Researcher: The most distinctive feature of this site is a helix phenylalanine on the target, which several binder side chains pack against. The target is Glutaredoxin-C4 from Octopus, and the binder is a nanobody.

Target sequence: MGNIEELVLSKINSKKVVIFSKSFCPFCSKAKQAFKDHIGSIITPDDYEVMELEDHPDAEKILDYLLDFTGSRTVPRVFINGVCIGGGDETVRLNCAGDLRRQLEM
Starting nanobody: QVQLQESGGGLVQAGGSLRLSCAASGRYLQFLSMGWFRQAPGKEREFVATVSLSFGTTVYADFVKGRFTLSRDNAKNMVYLQMNSLKPEDTAVYYCGARYVLRPGTSPEEYRYWGQGTQVTVSS

This is the structural model for those sequences.
């Protein structure tokens, strides 16, 4: 298992919610806000982690691996309980429909 | 490191049924796509059916649709291939293959982990 593969798989396995992100990206901000609505109720801050990529030395390798693993290298790449739910649009759509709450609960 | 163990092969008469099982062991198994490929004597390994363990998305080769069903048991990290209406042309060694990818591919070259294979022989 390569270093990037181990980094990504261990990260998404380690927390209930993991977002690969760039801090200046509006879609990333929207995804983060969708989860912040649930912190303090369904999840705690310790259940939630963001990996900001814009200054990460391996950013391009991580994005290349996310493309191979999930089918997309765009940010945000959003994982709940190890399952990729998609990007920012998918996250907002799920939250508006009440489906994000359901996935966070189980 | 992922290890795969096939079982369920054997000899069966045409029109009969078999169920193949593949057990996975190792790390991060929930992120695998895995499934079945087969190789007849003198032929290259060909895609049969695969599934994403995370999404449950399945892909079947055209020649097996309607006769074979792929299912999974994530609690046991197993996939099953139920093979019905077997034909002599289905005779082959069936291999379980796996890769860390959320959308399963159909090319054997994409897969990194392989079992030892299980022989399926369909007599006429």
């Amino acid at each position: 298992m390569g270093n990037i593969e181990e980094l990504v798989l261990s990260k998404i396995n380690s927390k209930k919610v993991v977002i690969f992100s760039k801090s200046f990206c509006p879609f990333c901000s929207k995804a983060k806000q969708a989860f912040k609505d649930h912190i303090g109720s369904i999840i705690t801050p310790d259940d939630y982690e963001v990996m900001e990529l814009e200054d990460h030395p391996d950013a391009e390798k991580i994005l290349d691996y996310l493309l191979d693993f999930t089918g997309s290298r765009t940010v945000p790449r959003v994982f709940i309980n190890g399952v990729c739910i998609g990007g920012g649009d998918e996250t907002v759509r799920l939250n508006c429909a009440g489906d994000l709450r359901r996935q966070l609960e189980m | 490191q992922v290890q795969l163990q096939e079982s369920g092969g054997g000899l069966v008469q045409a029109g009969g049924s078999l169920r193949l099982s593949c057990a996975a062991s190792g790390r991060y198994l929930q992120f695998l796509s895995m499934g079945w490929f087969r190789q007849a004597p003198g032929k290259e390994r060909e895609f049969v059916a695969t599934v994403s363990l995370s999404f449950g998305t399945t892909v079947y080769a055209d020649f097996v649709k309607g006769r074979f069903t792929l299912s999974r048991d994530n609690a046991k990290n197993m996939v099953y291939l139920q093979m019905n209406s077997l034909k002599p042309e289905d005779t082959a060694v069936y291999y379980c293959g796996a890769r860390y990818v959320l959308r399963p591919g159909t090319s054997p070259e994409e897969y990194r982990y392989w079992g030892q294979g299980t022989q399926v022989t369909v007599s006429s």

Numbering runs sequentially along each chain. The phenylalanine is the target's Phe69. What surrounds it, and how far can the answers be trusted?

Modeller: Both the structures and the outcomes here are computed, not measured, so treat every effect as likely but unverified. In the starting model, the nanobody's Phe31 in CDR1 and Val101 and Leu102 in CDR3 pack on target Phe69, and Leu102 also shares a backbone-to-backbone hydrogen bond with it. Nearby, binder Arg99 forms a salt bridge with target Asp68, and Arg27 forms one with Glu6. Binder Tyr28 and Tyr100 lie over the target's first helix, around Leu9, while Phe55 in CDR2 packs on the strand residues Val83 and Cys84.

Researcher: The first design changes three neighbours in CDR3: Arg99Gly, Tyr100His and Val101Ile. What happens?

Modeller: The predicted effect is strongly negative, and the starting design remains the incumbent. Before the change, Arg99 pairs with target Asp68, Tyr100 packs on Met1, Glu5 and Leu9, and Val101 packs on Phe69. Afterwards the model finds no reliable placement for the nanobody. Glycine cannot replace arginine's charge, which probably contributes, but the three substitutions are not separated.

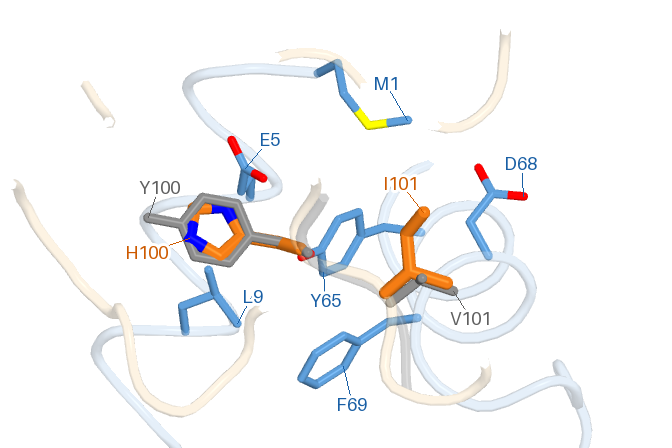
Tyr100His and Val101Ile near target Met1, Leu9, Asp68 and Phe69, with the old side chains in gray, the new ones in orange and the target's residues in blue. Each close-up shows one of several predicted models, with close polar atoms joined by dashes; the discussion ignores those that don't recur across predictions.

Researcher: Next, Phe55Tyr and Thr58Ile in CDR2 are combined with Val101Met in CDR3. Is that any better?

Modeller: Much better: the combination is predicted to be highly advantageous, and all three substitutions carry forward in the new incumbent. Tyr55 still packs on target Val83, and its side chain gains a hydrogen bond to the backbone of Cys84. Residue 58 has no lasting target contact before or after, and Met101 touches Asp68 and Phe69 only lightly. Tyrosine's added hydroxyl is a plausible source of the gain, though no variant isolates it.

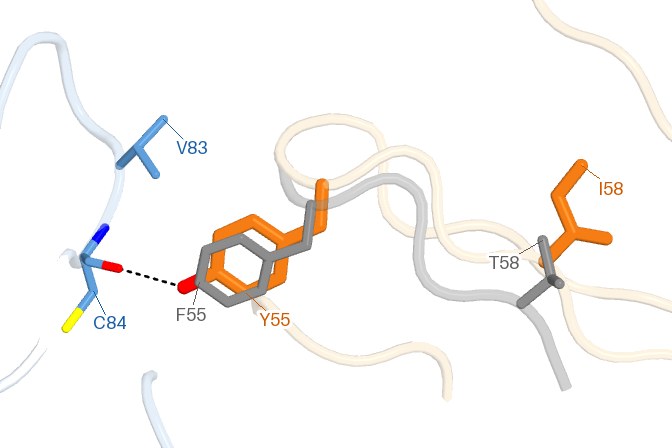
Phe55Tyr and Thr58Ile, shown with target Val83 and Cys84.

Researcher: On that incumbent, what do Gln30Ser, Tyr100Asn and Tyr113Asn do?

Modeller: Together they are predicted to be severely damaging, so the incumbent stays. Gln30, in CDR1, loses its hydrogen bond to target Asn13 when it becomes serine. Asn100 keeps the packing on Leu9 but gives up Met1 and Glu5, and Asn113 loses a slight contact with Glu5. Asparagine is smaller than tyrosine and not aromatic, which likely explains the thinner cover over the first helix.

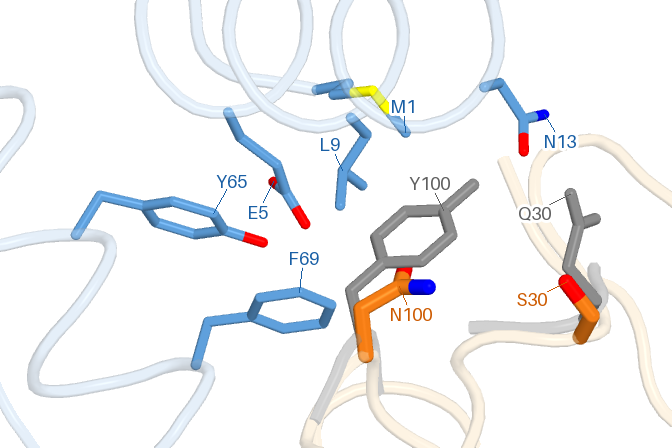
Gln30Ser and Tyr100Asn, shown with target Met1, Leu9, Asn13 and Phe69.

Researcher: Consider Tyr28Phe, Arg99Asn and Tyr100Lys next. Does the incumbent accept them?

Modeller: No, the predicted effect is again negative by a wide margin, and nothing carries forward. In the incumbent, Tyr28 packs along target Met1, Glu6, Leu9, Ser10 and Asn13 and hydrogen-bonds to Glu6. Arg99 holds Asp68, and Tyr100 covers Met1, Glu5 and Leu9. The altered design has no dependable pose, so its contacts cannot be compared. Asparagine's lack of charge opposite Asp68 may be part of the problem.

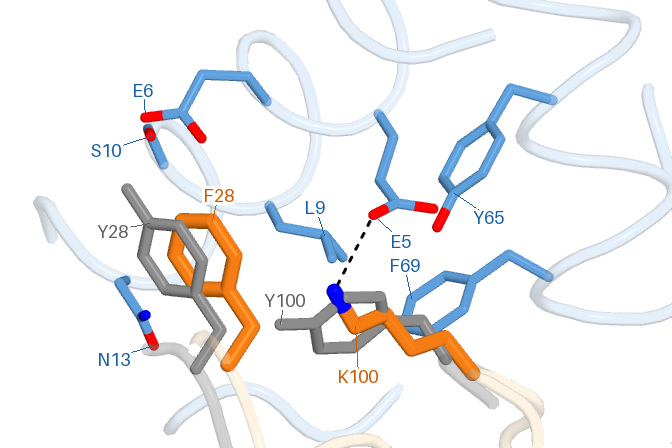
Tyr28Phe and Tyr100Lys, shown with target Glu5, Glu6, Leu9, Ser10 and Asn13.

Researcher: What about a charge in CDR1 and another in CDR3: Phe31Asp and Tyr100Arg, along with Leu102Val?

Modeller: That design is predicted to be heavily damaging, and the incumbent is unchanged. Phe31 normally packs on target Leu9, Ile12, Asn13, Phe69 and Gly82, while Leu102 packs on Phe69 and Thr70 and shares the backbone hydrogen bond with Phe69. With the substitutions, the binding position becomes uncertain. A charged aspartate is probably a poor stand-in for phenylalanine among those largely nonpolar neighbours.

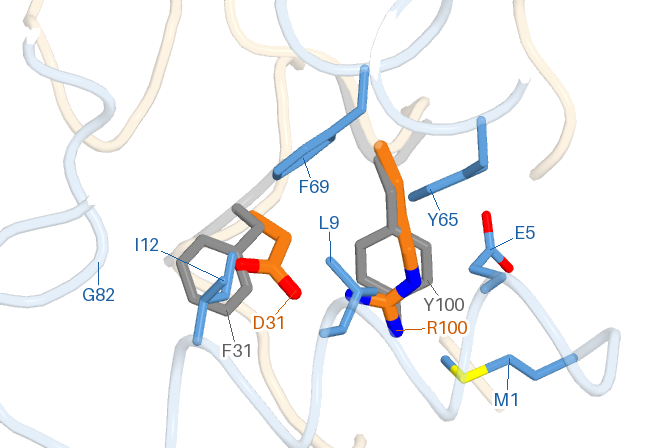
Phe31Asp and Tyr100Arg, laid onto the earlier design's pose, with target Leu9, Ile12, Phe69 and Gly82.

Researcher: Suppose Leu102 is left alone, and Phe31Asp and Tyr100Arg are joined by Met101Ile instead?

Modeller: The predicted effect is just as clearly negative, and the incumbent holds. Once more the model cannot place the binder with confidence. Met101 has only light contact with target Asp68 and Phe69 to begin with, so the larger stakes lie with Phe31 and Tyr100. Since Leu102 is intact here, Leu102Val is not needed for the failure; the shared pair of charged replacements is the likelier cause.

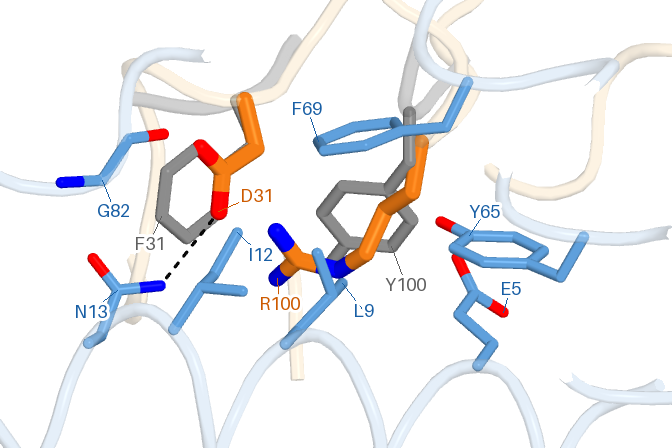
Phe31Asp and Tyr100Arg, shown with target Leu9, Ile12, Asn13, Phe69 and Gly82.

Researcher: The next set is milder in chemistry: Tyr55Phe, Met101Ala and Leu102Val. Does the incumbent tolerate it?

Modeller: Not fully. The design is predicted to be damaging, though less drastically than the previous one, and the incumbent stays. Phe55 still packs on target Val83 but loses the side-chain hydrogen bond to the Cys84 backbone, as expected without a hydroxyl. Ala101 keeps only a faint contact with Phe69. Val102 retains both its packing on Phe69 and Thr70 and its backbone hydrogen bond, so its contacts reveal no penalty.

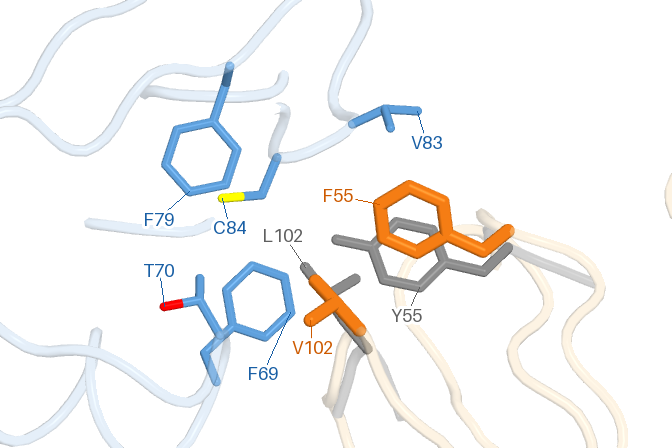
Tyr55Phe and Leu102Val, shown with target Phe69, Thr70, Val83 and Cys84.

Researcher: Phe31Trp and Arg99Lys both preserve the general character of the side chain. How do they fare?

Modeller: The predicted effect is negative, to a moderate degree, and neither substitution is kept. The contacts do not explain this. Trp31 packs on the same target residues as Phe31 and even adds a hydrogen bond to the backbone of Gly82, while Lys99 preserves the salt bridge with Asp68. Whatever the cost is, it does not appear as a missing contact.

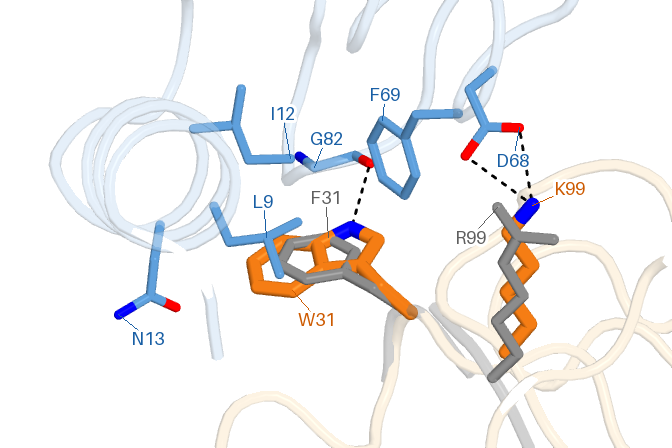
Phe31Trp and Arg99Lys, shown with target Leu9, Asp68, Phe69 and Gly82.

Researcher: And if Arg99Asn is paired with Met101Glu?

Modeller: This pair is predicted to be very damaging, leaving the incumbent in place. Arg99 loses its positive charge, and position 101, which lightly touches target Asp68 and Phe69, gains a negative one. No trustworthy pose remains. Two like charges, Glu101 and Asp68, would be expected to repel each other, but the model cannot divide the blame between the substitutions.

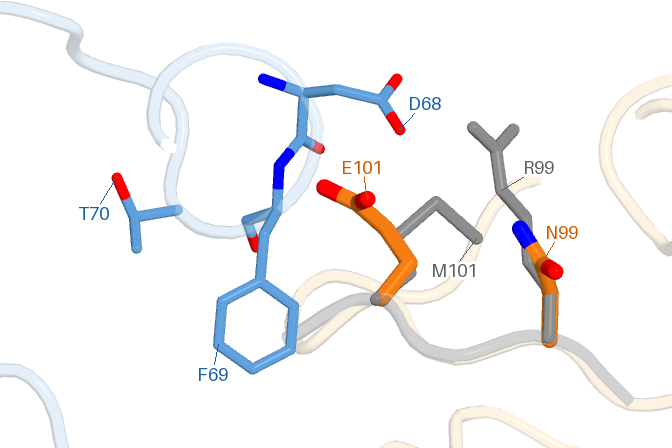
Arg99Asn and Met101Glu, laid onto the earlier design's pose, with target Asp68, Phe69 and Thr70.

Researcher: Now three positions around the Phe69 patch change: Tyr28Trp, Phe31Gly and Leu102Phe. What is the result?

Modeller: The design is predicted to be advantageous, a clear gain, and all three substitutions enter the new incumbent. Trp28 still packs on target Met1, Leu9, Ser10 and Asn13 but gives up its contacts with Glu6, hydrogen bond included. Gly31 retains just a light touch on Phe69. Phe102 keeps the backbone hydrogen bond and extends its packing from Phe69 and Thr70 to Val83 and Cys84. Binder Ser54 now packs on Val83, while Tyr100 loses Glu5. The larger aromatic ring at 102 may offset what glycine gives up, but that remains an inference about a joint change.

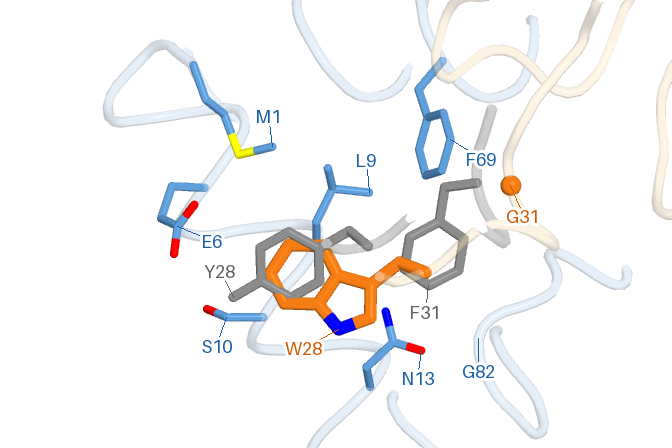
Tyr28Trp and Phe31Gly, shown with target Met1, Glu6, Leu9, Asn13 and Phe69.

Researcher: From this incumbent, what follows from Tyr55Ser, Tyr100Glu and Phe102Leu?

Modeller: A large negative effect is predicted, so the incumbent survives. Here Tyr55 hydrogen-bonds to the target's Cys84 backbone, Tyr100 packs on Met1, Leu9 and Phe69, and Phe102 spans Phe69 to Cys84. The new version cannot be placed reliably. Glutamate is charged and lacks tyrosine's ring, making it an unlikely match for Leu9 and Phe69.

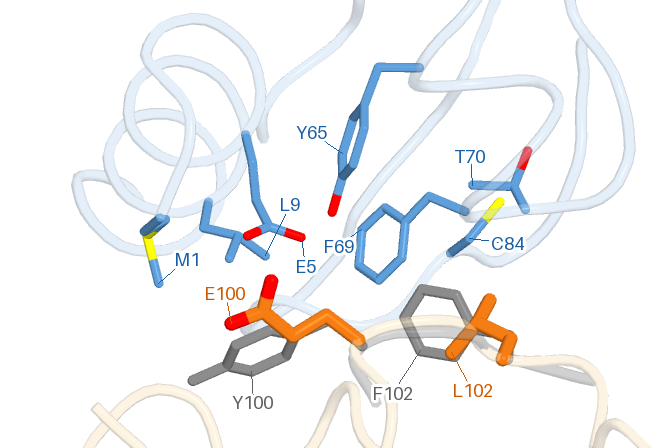
Tyr100Glu and Phe102Leu, laid onto the earlier design's pose, with target Met1, Leu9, Phe69 and Cys84.

Researcher: Does a more hydrophobic set, Tyr55Phe, Arg99Ile and Phe102Val, do any better?

Modeller: It does not; the set is predicted to be severely damaging and is dropped. The incumbent's salt bridge from Arg99 to target Asp68 has no counterpart with isoleucine, which is uncharged. That is a reasonable partial explanation, but Tyr55 and Phe102 change at the same time, and the lack of a confident pose hides their separate effects.

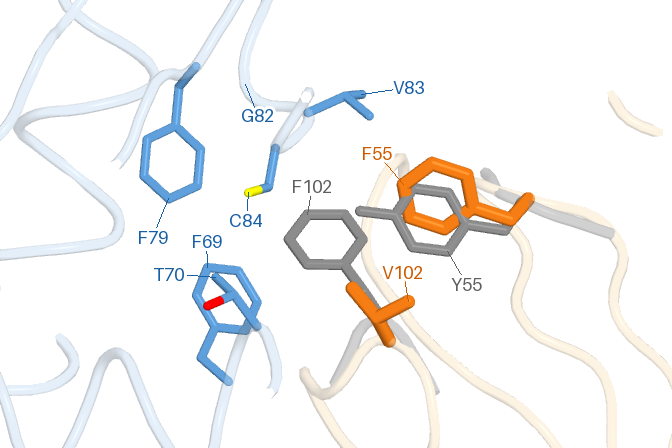
Tyr55Phe and Phe102Val, laid onto the earlier design's pose, with target Phe69, Thr70, Val83 and Cys84.

Researcher: Then Tyr100Gly and Phe102Gly, with Arg103Lys beside them?

Modeller: The predicted effect is sharply negative, and the incumbent remains. Two aromatic side chains vanish from CDR3: Tyr100, which packs on target Met1, Leu9 and Phe69, and Phe102, which packs on Phe69, Thr70, Val83 and Cys84. Glycine has no side chain to fill either place, probably why the pose is lost. Arg103 has no steady target contact to lose.

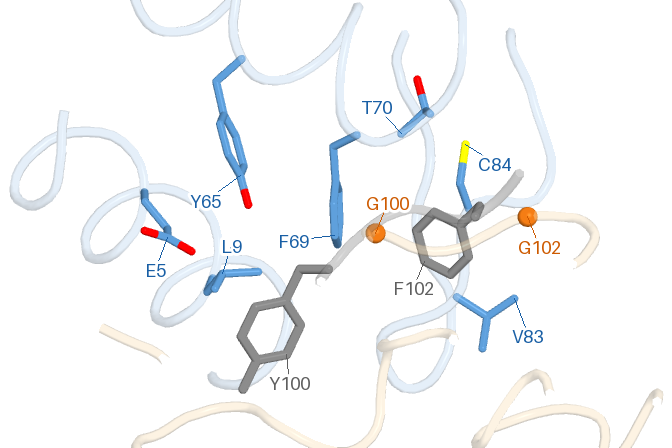
Tyr100Gly and Phe102Gly, shown with target Leu9, Phe69, Thr70, Val83 and Cys84.

Researcher: What if Gly31Arg is combined with Phe102Pro?

Modeller: That pair is predicted to be strongly damaging, and neither is retained. Gly31 only grazes target Phe69, whereas Phe102 is central, with broad packing and a backbone hydrogen bond. Proline lacks the aromatic ring, a likely loss at 102. The arginine may add trouble of its own, but without a settled pose this cannot be judged.

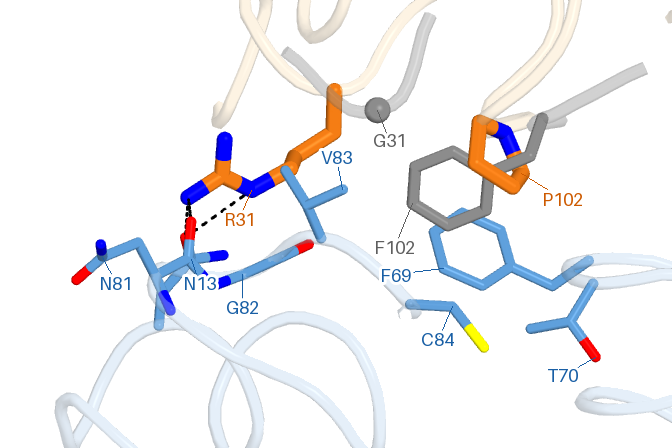
Gly31Arg and Phe102Pro, shown with target Phe69, Thr70, Gly82, Val83 and Cys84.

Researcher: Arg99Lys returns, this time with Tyr55Trp. Does it matter?

Modeller: Yes, the predicted effect is positive, a clear improvement, and both substitutions join the new incumbent. Trp55 keeps the side-chain hydrogen bond to the target's Cys84 backbone and adds packing on Cys84, consistent with its larger aromatic surface. Lys99 maintains the salt bridge with Asp68. Lysine is therefore acceptable at 99 in this setting, although its own contribution is not isolated.

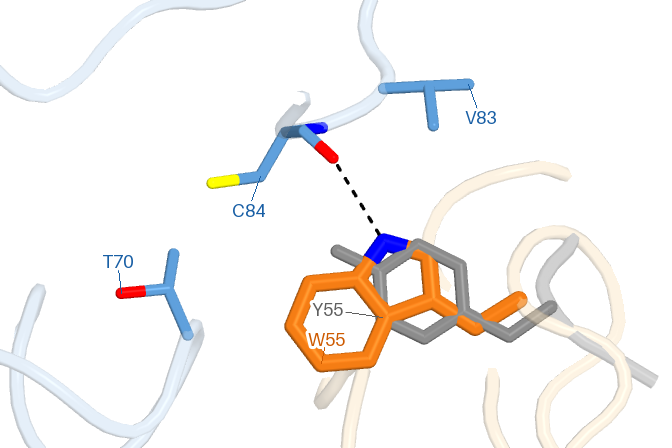
Tyr55Trp, shown with target Thr70, Val83 and Cys84.

Researcher: And Ser54Tyr with Tyr113Phe?

Modeller: They are predicted to be highly damaging together, so the incumbent is kept. Ser54 packs on target Val83, and Tyr113 makes slight contact with Met1. After the change, no pose is convincing. Tyrosine is much bulkier than serine and may not fit at 54, though the pair is not tested separately.

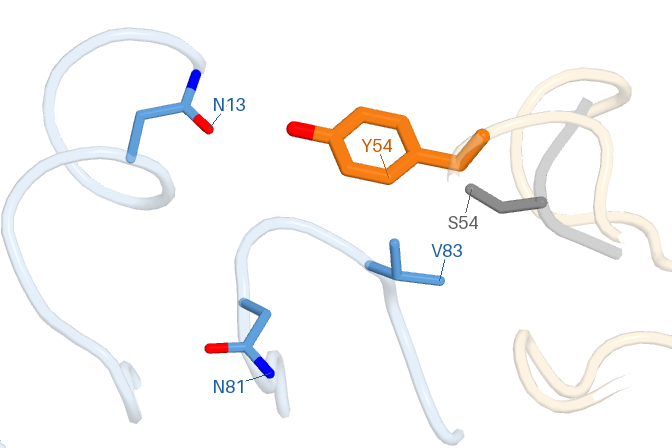
Ser54Tyr, shown with target Asn13, Asn81 and Val83.

Researcher: Which design stands at the end?

Modeller: The one that introduces Tyr55Trp and Arg99Lys is the overall best, predicted to be far better than the start. It carries Tyr28Trp, Phe31Gly, Phe55Trp, Thr58Ile, Arg99Lys, Val101Met and Leu102Phe.

Final nanobody: QVQLQESGGGLVQAGGSLRLSCAASGRWLQGLSMGWFRQAPGKEREFVATVSLSWGTIVYADFVKGRFTLSRDNAKNMVYLQMNSLKPEDTAVYYCGAKYMFRPGTSPEEYRYWGQGTQVTVSS

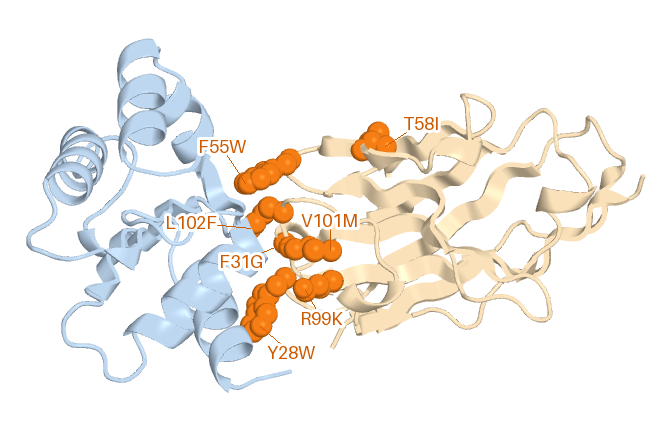
The whole final complex, with the target in pale blue, the binder in pale orange and the side chains that differ from the start as orange spheres.

Researcher: What, then, does this target want from a binder?

Modeller: The predictions favor a positive charge at binder position 99 facing target Asp68: arginine and lysine both keep the salt bridge, while every design with glycine, asparagine or isoleucine there fails. They favor tyrosine at 100, over Met1, Leu9 and Phe69; all six replacements fall in losing designs, always with other changes. At 102, phenylalanine gives the widest packing, across Phe69, Thr70, Val83 and Cys84. At 55, an aromatic side chain that can also hydrogen-bond to the Cys84 backbone looks best, with tryptophan in the final design. Tryptophan at 28 suits the first helix, and Gln30 is worth keeping for its link to Asn13.

At 31, glycine works alongside Trp28 and Phe102, while designs with aspartate, arginine or tryptophan lose. The safest course is to avoid removing the charge at 99, placing charges at 31 or 100, shrinking 102 once phenylalanine is there, or enlarging Ser54. Most of these lessons come from combined substitutions, so each is a lead to test singly.